A nanobody against a bacterial ferredoxin

The target is a bacterial ferredoxin, from a family of small iron-sulfur proteins that carry electrons.

Target sequence: MPDPQNRVAFNVPGRWYIDASCVNCGLCPAEVPDVFRETPDGISSYVWRQPQSPQGEAACEDMAGRCPTNSIGNDGAVAITEDAAMLPRHA

Starting nanobody: QVQLQESGGGLVQPGGSLRLSCAASGSTSSIILNGWYRQAPGKQRELVAAIDSNGGTYYADSVKGRFTISRDNAKNTVYLQMNSLKPEDTAVYYCTAADILYKRKYWGQGTQVTVSS

Predicted starting complex, target first:
């Protein structure tokens, strides 16, 4: 199970994220380049842009099922939304 | 550690075929994905095909229907059958192996494929 508390630091905020179990196999940035990129250090993949359409969401769901290390999560917005609602940043 | 050696590249006319081979040696039991990347001059390298430990495959849109990845586990060898080759397929082709135990991706040295009339 991907862990939203263990996400790779490069992920943009949102529902989708890559966690630190990623081995950078190359599959998700190849399949869904609108959402996934390789980190600059080449160690992992990350979410650089949240999906922008229902088709993008479906592509991420499919990719999560195909990730060989099960490192793609879709519960990142629950943690971020709860944090933002309960603990306002600098406000 | 895993070592990868590509072979089978060369010069071929448009519409022709090549079969690339990627022989693996060393400790291969923790490899979870084998892949083929290509890099043309002045371009970023791209993953063109991959096969996971369950036999699931990936193909880039630019090669779907023309390229086929396969693996012979008894020989520790991954193949890329490339049919209906186009000048756009000209690149150095690299095989890769992603390792869950050592959390790294191994690379071969590459083999040149040139599609030209």
């Amino acid at each position: 199970m991907p862990d939203p508390q263990n996400r790779v630091a490069f992920n943009v905020p949102g529902r989708w994220y890559i966690d630190a179990s990623c081995v950078n196999c190359g599959l998700c940035p190849a399949e869904v380049p609108d959402v996934f990129r390789e980190t600059p250090d080449g160690i992992s993949s990350y979410v650089w842009r949240q999906p922008q359409s229902p088709q993008g969401e479906a592509a991420c769901e499919d990719m999560a099922g195909r990730c060989p290390t099960n490192s793609i999560g879709n519960d990142g917005a629950v943690a971020i939304t709860e944090d933002a609602a309960m603990l306002p940043r600098h406000a | 550690q895993v070592q990868l050696q590509e072979s089978g590249g060369g010069l071929v006319q448009p519409g022709g075929s090549l079969r690339l081979s990627c022989a693996a040696s060393g400790s291969t039991s923790s490899i979870i994905l084998n892949g083929w990347y290509r890099q043309a001059p002045g371009k970023q390298r791209e993953l063109v095909a991959a096969i996971d430990s369950n036999g699931g495959t990936y193909y880039a849109d630019s090669v779907k229907g023309r390229f086929t990845i396969s693996r012979d586990n008894a020989k520790n060898t991954v193949y890329l059958q490339m049919n209906s080759l186009k000048p756009e397929d000209t690149a150095v082709y690299y095989c890769t192996a992603a390792d869950i135990l050592y959390k790294r991706k191994y690379w071969g040295q590459g083999t040149q494929v040139t599609v030209s009339s």

The site takes in the target's loop residues A20 to G26 and C67 to T69, with L27, A30, E31 and R66 on neighbouring helices. Numbering runs sequentially along each chain, without an antibody scheme. Every structure and every effect on binding here comes from computation, not experiment.

Swaps are always in the binder, and each candidate is built on and compared with the running best. At first that is the starting nanobody, which has no reliable modelled position on the target.

1. I100->L with K103->R, both in CDR3: probably a neutral change. One swap reshapes a hydrophobic side chain and the other keeps a positive charge. Neither version docks convincingly, so there are no contacts to compare, and the start remains the running best.

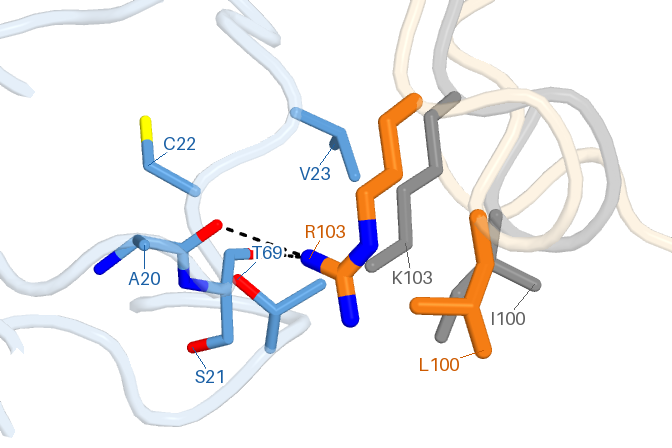
K103->R and I100->L near target A20, S21, C22, V23 and T69, with old side chains gray, new ones orange and target residues blue. The close-ups each come from a single predicted structure, whose polar contacts are dashed; the description keeps to bonds found in a majority of the models.

2. Should the binder carry N34->D in CDR1 and D52->M in CDR2, its affinity is predicted to fall. A negative charge appears in one loop, while a flexible nonpolar chain replaces one in the other. The placement stays uncertain and offers no explanation.

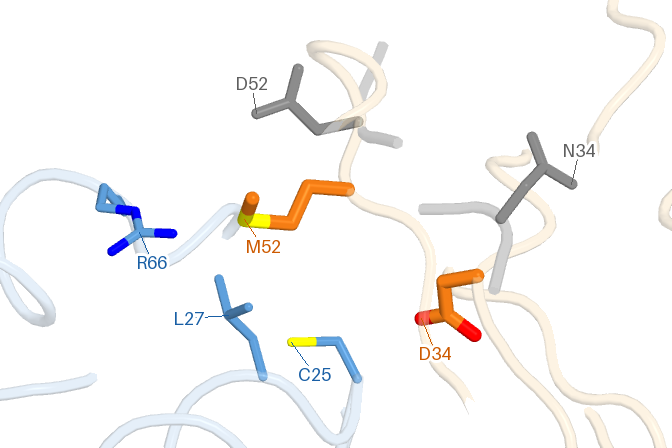
D52->M and N34->D, with target C25, L27 and R66.

3. Against the target, N34->D with I100->L makes for a worse predicted binder. N34->D is common to this loss and the previous one, which casts suspicion on the added charge in this background. It is never tried alone, however, and no dependable contacts support the idea.

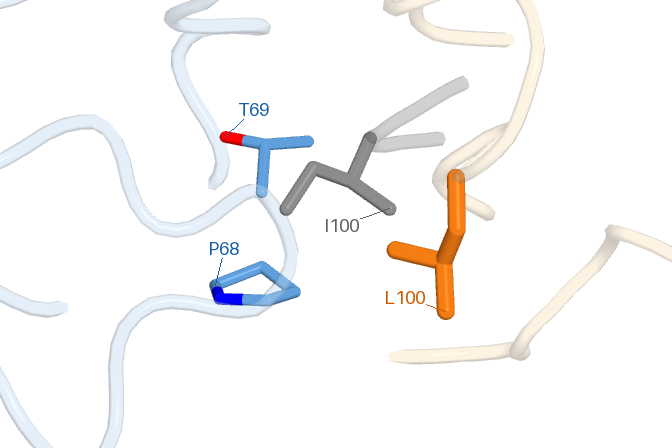
I100->L by target P68 and T69, with the old binder laid onto the new pose.

4. I32->L in CDR1 with Y58->F in CDR2 renders the binder less sticky in the model. The changes are modest, a shifted methyl branch and a lost hydroxyl. With the binding geometry unresolved, neither can be singled out.

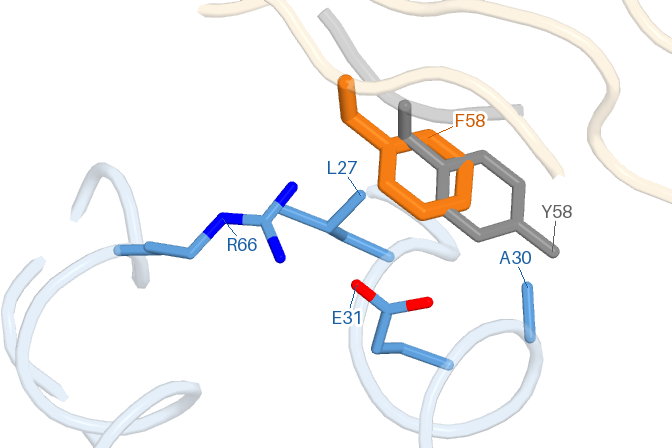
Y58->F, with target L27, A30, E31 and R66.

5. Expected effect on affinity of Y58->R in CDR2 and D99->E in CDR3: detrimental. An aromatic ring gives way to a long cation, and an acid grows by one carbon. Neither residue has an identifiable partner before or after.

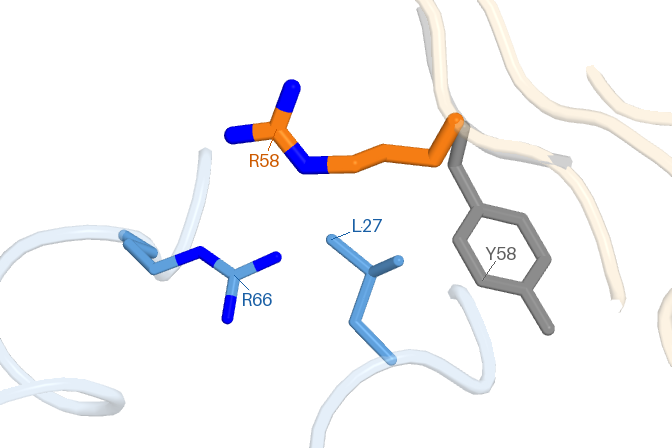
Y58->R by target L27 and R66, with the old binder superposed on the new pose.

6. A50->Y with Y58->H, both in CDR2: probably a worse binder. Position 50 gains a bulky ring, while position 58 gets a smaller, more polar one. Crowding is conceivable, but the modelled complex is too uncertain to show it.

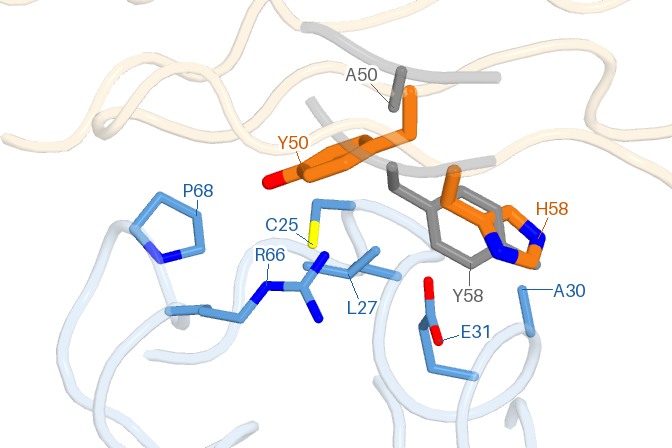
Y58->H and A50->Y, with target C25, L27, A30, E31, R66 and P68.

7. With L33->E in CDR1 and Y58->K in CDR2, affinity is expected to drop. Two largely hydrophobic side chains become charged, making them costlier to bury. Whether that matters here is unclear, since the binder still finds no settled position.

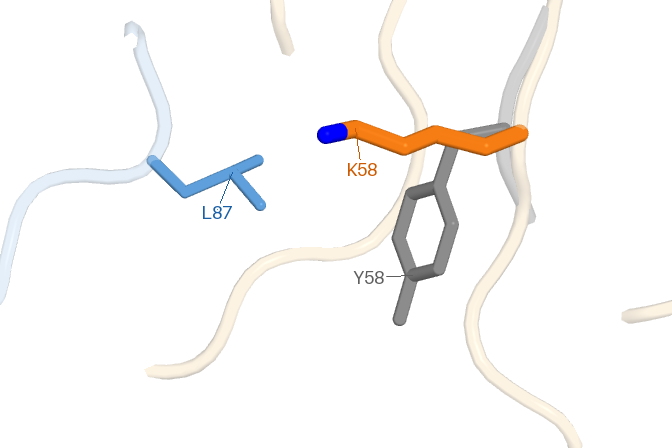
Y58->K by target L87, with the old binder laid onto the new pose.

8. K103->V with K105->S makes for weaker predicted binding. CDR3 loses two long, positively charged hydrogen-bond donors in favor of short side chains. No trustworthy pose shows what either lysine does at this stage.

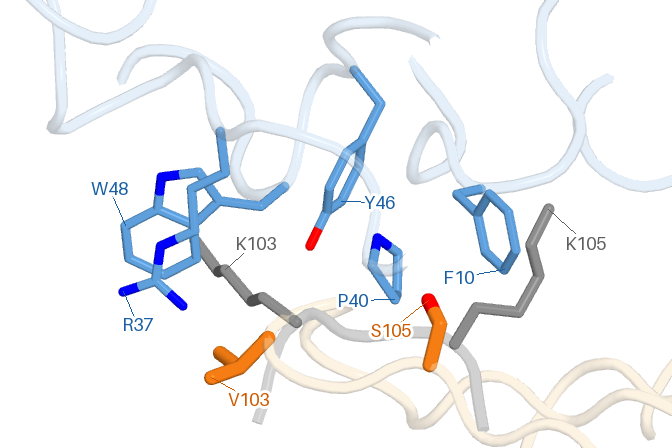
K105->S and K103->V, with target F10, R37, P40, Y46 and W48 and the old binder superposed on the new pose.

9. T28->I in CDR1 with D52->F in CDR2 lowers the binder's computed stickiness. Both replace a polar residue with a hydrophobic one. The extra nonpolar surface brings no well-defined interface in this background.

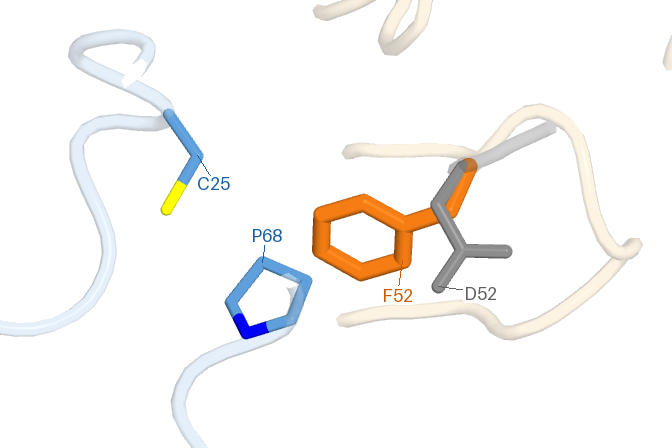
D52->F by target C25 and P68, with the old binder laid onto the new pose.

10. Predicted effect of L33->F in CDR1 and Y58->V in CDR2: unfavorable. One loop gains an aromatic ring as the other loses one. The docking remains ambiguous and does not explain the decline.

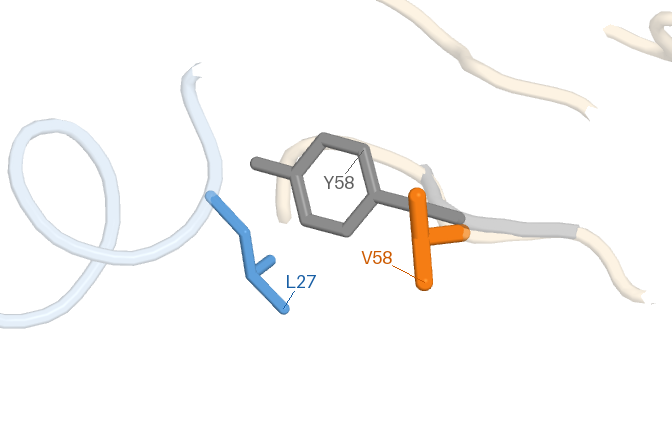
Y58->V by target L27, with the old binder superposed on the new pose.

11. Y58->T in CDR2 with K103->Y in CDR3: likely a weaker binder, again without reliable contacts. Every replacement of the binder's Y58 so far has fared worse, suggesting that tyrosine is useful there, though each came with a second swap. The start is still the running best.

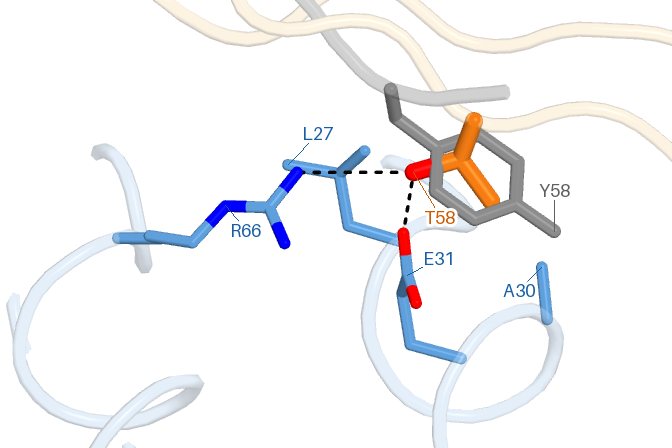
Y58->T, with target L27, A30, E31 and R66.

12. Should the binder carry L33->S in CDR1 and D99->E in CDR3, its affinity is predicted to rise. A credible pose now emerges, in which S33 grazes the target's C25 and E99 brushes its V23. Such light contacts hardly explain the gain, although the small serine may let the target come closer. D99->E was also part of a loss in candidate 5, and neither swap is isolated. Both carry forward in the new running best.

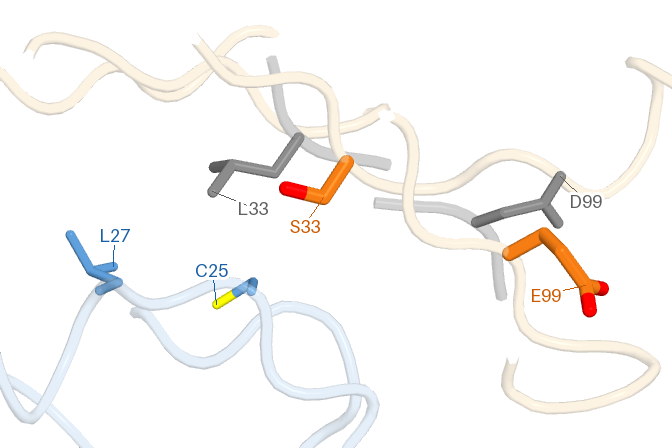
L33->S and D99->E, with target C25 and L27.

13. Against the target, D52->Y in CDR2 with E99->L in CDR3 makes for a poorer modelled binder. In the running best, D52 lies at the edge of the target's R66 and P68, and E99 just reaches V23. After the swaps remove both acids, the pose is no longer dependable. Either could be responsible, and the pair is dropped.

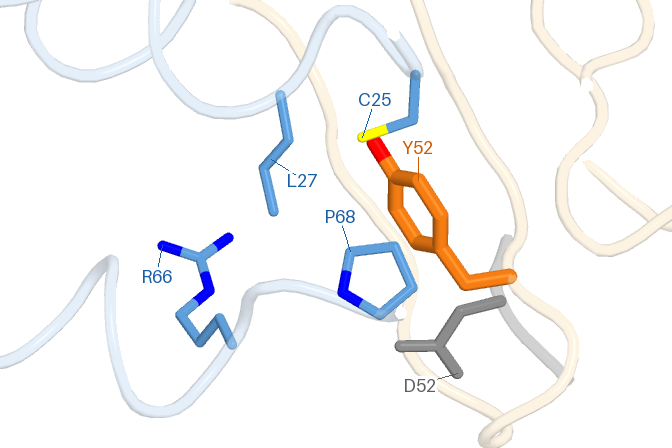
D52->Y, with target C25, L27, R66 and P68.

14. D52->F in CDR2 with I100->Y in CDR3 renders the binder far stickier in the prediction. Where D52 only skimmed the target's R66 and P68, F52 rests against C25, L27 and P68, a nonpolar patch well suited to a phenyl ring. The binder's I32 also settles onto P68. I100 lightly touched the target's V23 and T69, and Y100 keeps only the slight V23 contact.

The contacts point to F52 as the likelier contributor, but the swaps come together. D52->F also failed to help alongside T28->I in candidate 9, so any benefit seems to depend on the surrounding sequence. This candidate becomes the running best.

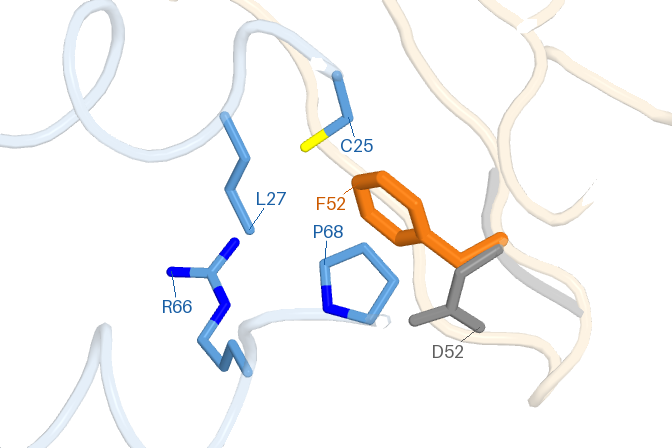
D52->F, with target C25, L27, R66 and P68.

15. Expected effect on affinity of F52->Y in CDR2 and E99->D in CDR3: strongly detrimental. Y52 lies against the same target residues as F52, namely C25, L27 and P68, and D99 brushes V23 just as E99 does. The contacts therefore do not explain the loss. A hydroxyl may be awkward in the nonpolar patch, or the shorter acid may support CDR3 less well. F52 and E99 stay.

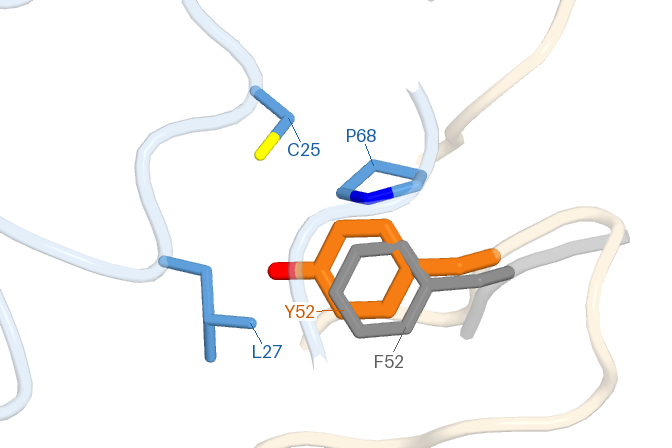
F52->Y, with target C25, L27 and P68.

16. F52->L in CDR2 with A98->I in CDR3: probably a much worse binder. Beforehand, F52 covers the target's C25, L27 and P68, and A98 sits snugly against V23. Afterwards the model cannot place the binder with confidence. Leucine may lack the ring's broad face, or isoleucine may be too bulky for a spot that fits a methyl group. Neither swap is kept.

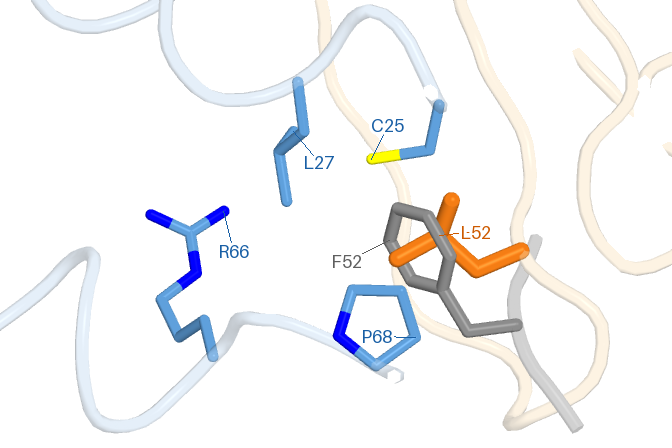
F52->L, with target C25, L27, R66 and P68.

17. With N34->D in CDR1 and T57->S in CDR2, affinity is predicted to increase. T57 makes only glancing contact with the target's R66, whereas S57 forms a hydrogen bond to it through the binder's backbone. Losing threonine's methyl group may let the main chain take up a better position. Residue 34 has no consistent target contact as either N or D, and N34->D featured in two earlier losses, so its role is unclear. Both swaps enter the running best.

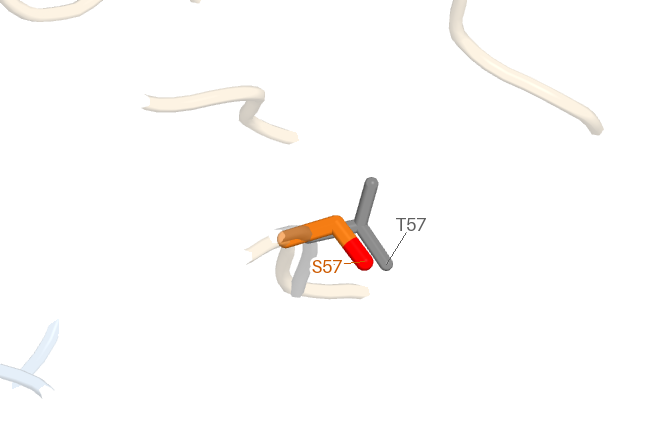
T57->S, with no target residue close enough to be drawn.

18. F52->E with N54->L, both in CDR2, makes for a far worse predicted binder. F52's packing against the target's C25, L27 and P68 and N54's light contacts with R66, C67 and P68 give way to an uncertain pose. A carboxylate is a poor match for that nonpolar patch, a plausible cause, though N54->L may contribute. The running best is unchanged.

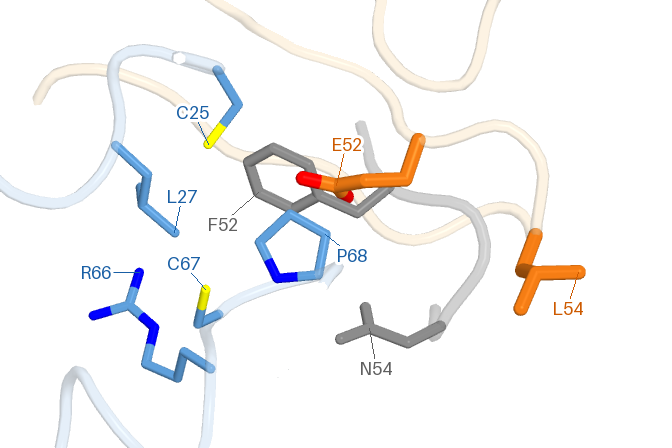
F52->E and N54->L, with target C25, L27, R66, C67 and P68.

The best design overall is candidate 17, carrying L33->S, N34->D, D52->F, T57->S, D99->E and I100->Y. It is predicted to bind far better than the start, and its interface is modelled with confidence.

Final nanobody: QVQLQESGGGLVQPGGSLRLSCAASGSTSSIISDGWYRQAPGKQRELVAAIFSNGGSYYADSVKGRFTISRDNAKNTVYLQMNSLKPEDTAVYYCTAAEYLYKRKYWGQGTQVTVSS

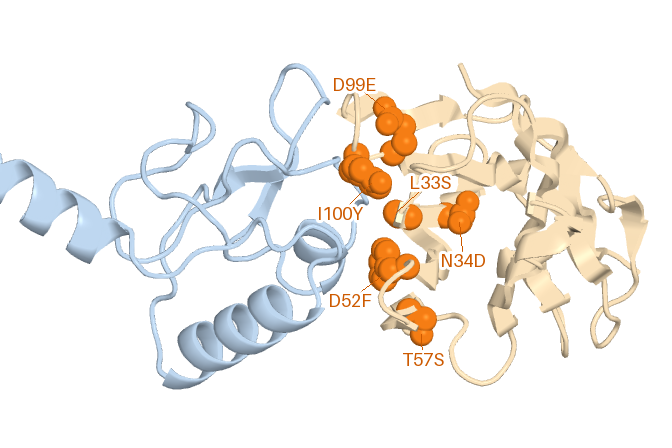
The whole final complex, with the target pale blue, the binder pale orange and side chains that differ from the start as orange spheres.

For this target, the predictions favor close nonpolar packing, supported by hydrogen bonds that involve the main chain. At binder position 52 they favor phenylalanine over the target's C25, L27 and P68. Around it, the binder's I32 meets P68 and T69, framework L47 lies against G26, Y58 spreads its ring across L27, A30 and E31, and the small A98 fits against V23.

The polar contacts come from the binder's S57, whose backbone bonds to the target's R66, and from two long donors in CDR3. K103 bonds to the backbone of A20 and leans on S21, while K105 bonds to the backbone of N24. The small S33 and the longer acid E99 are worth retaining, since the pose first became credible when they arrived together.

The predictions argue against replacing F52 with tyrosine, leucine or glutamate, enlarging A98, changing E99, giving up Y58, or trading the CDR3 lysines for short side chains. All of these were tried in pairs, so each caution is an inference, most consistent for keeping F52 and Y58.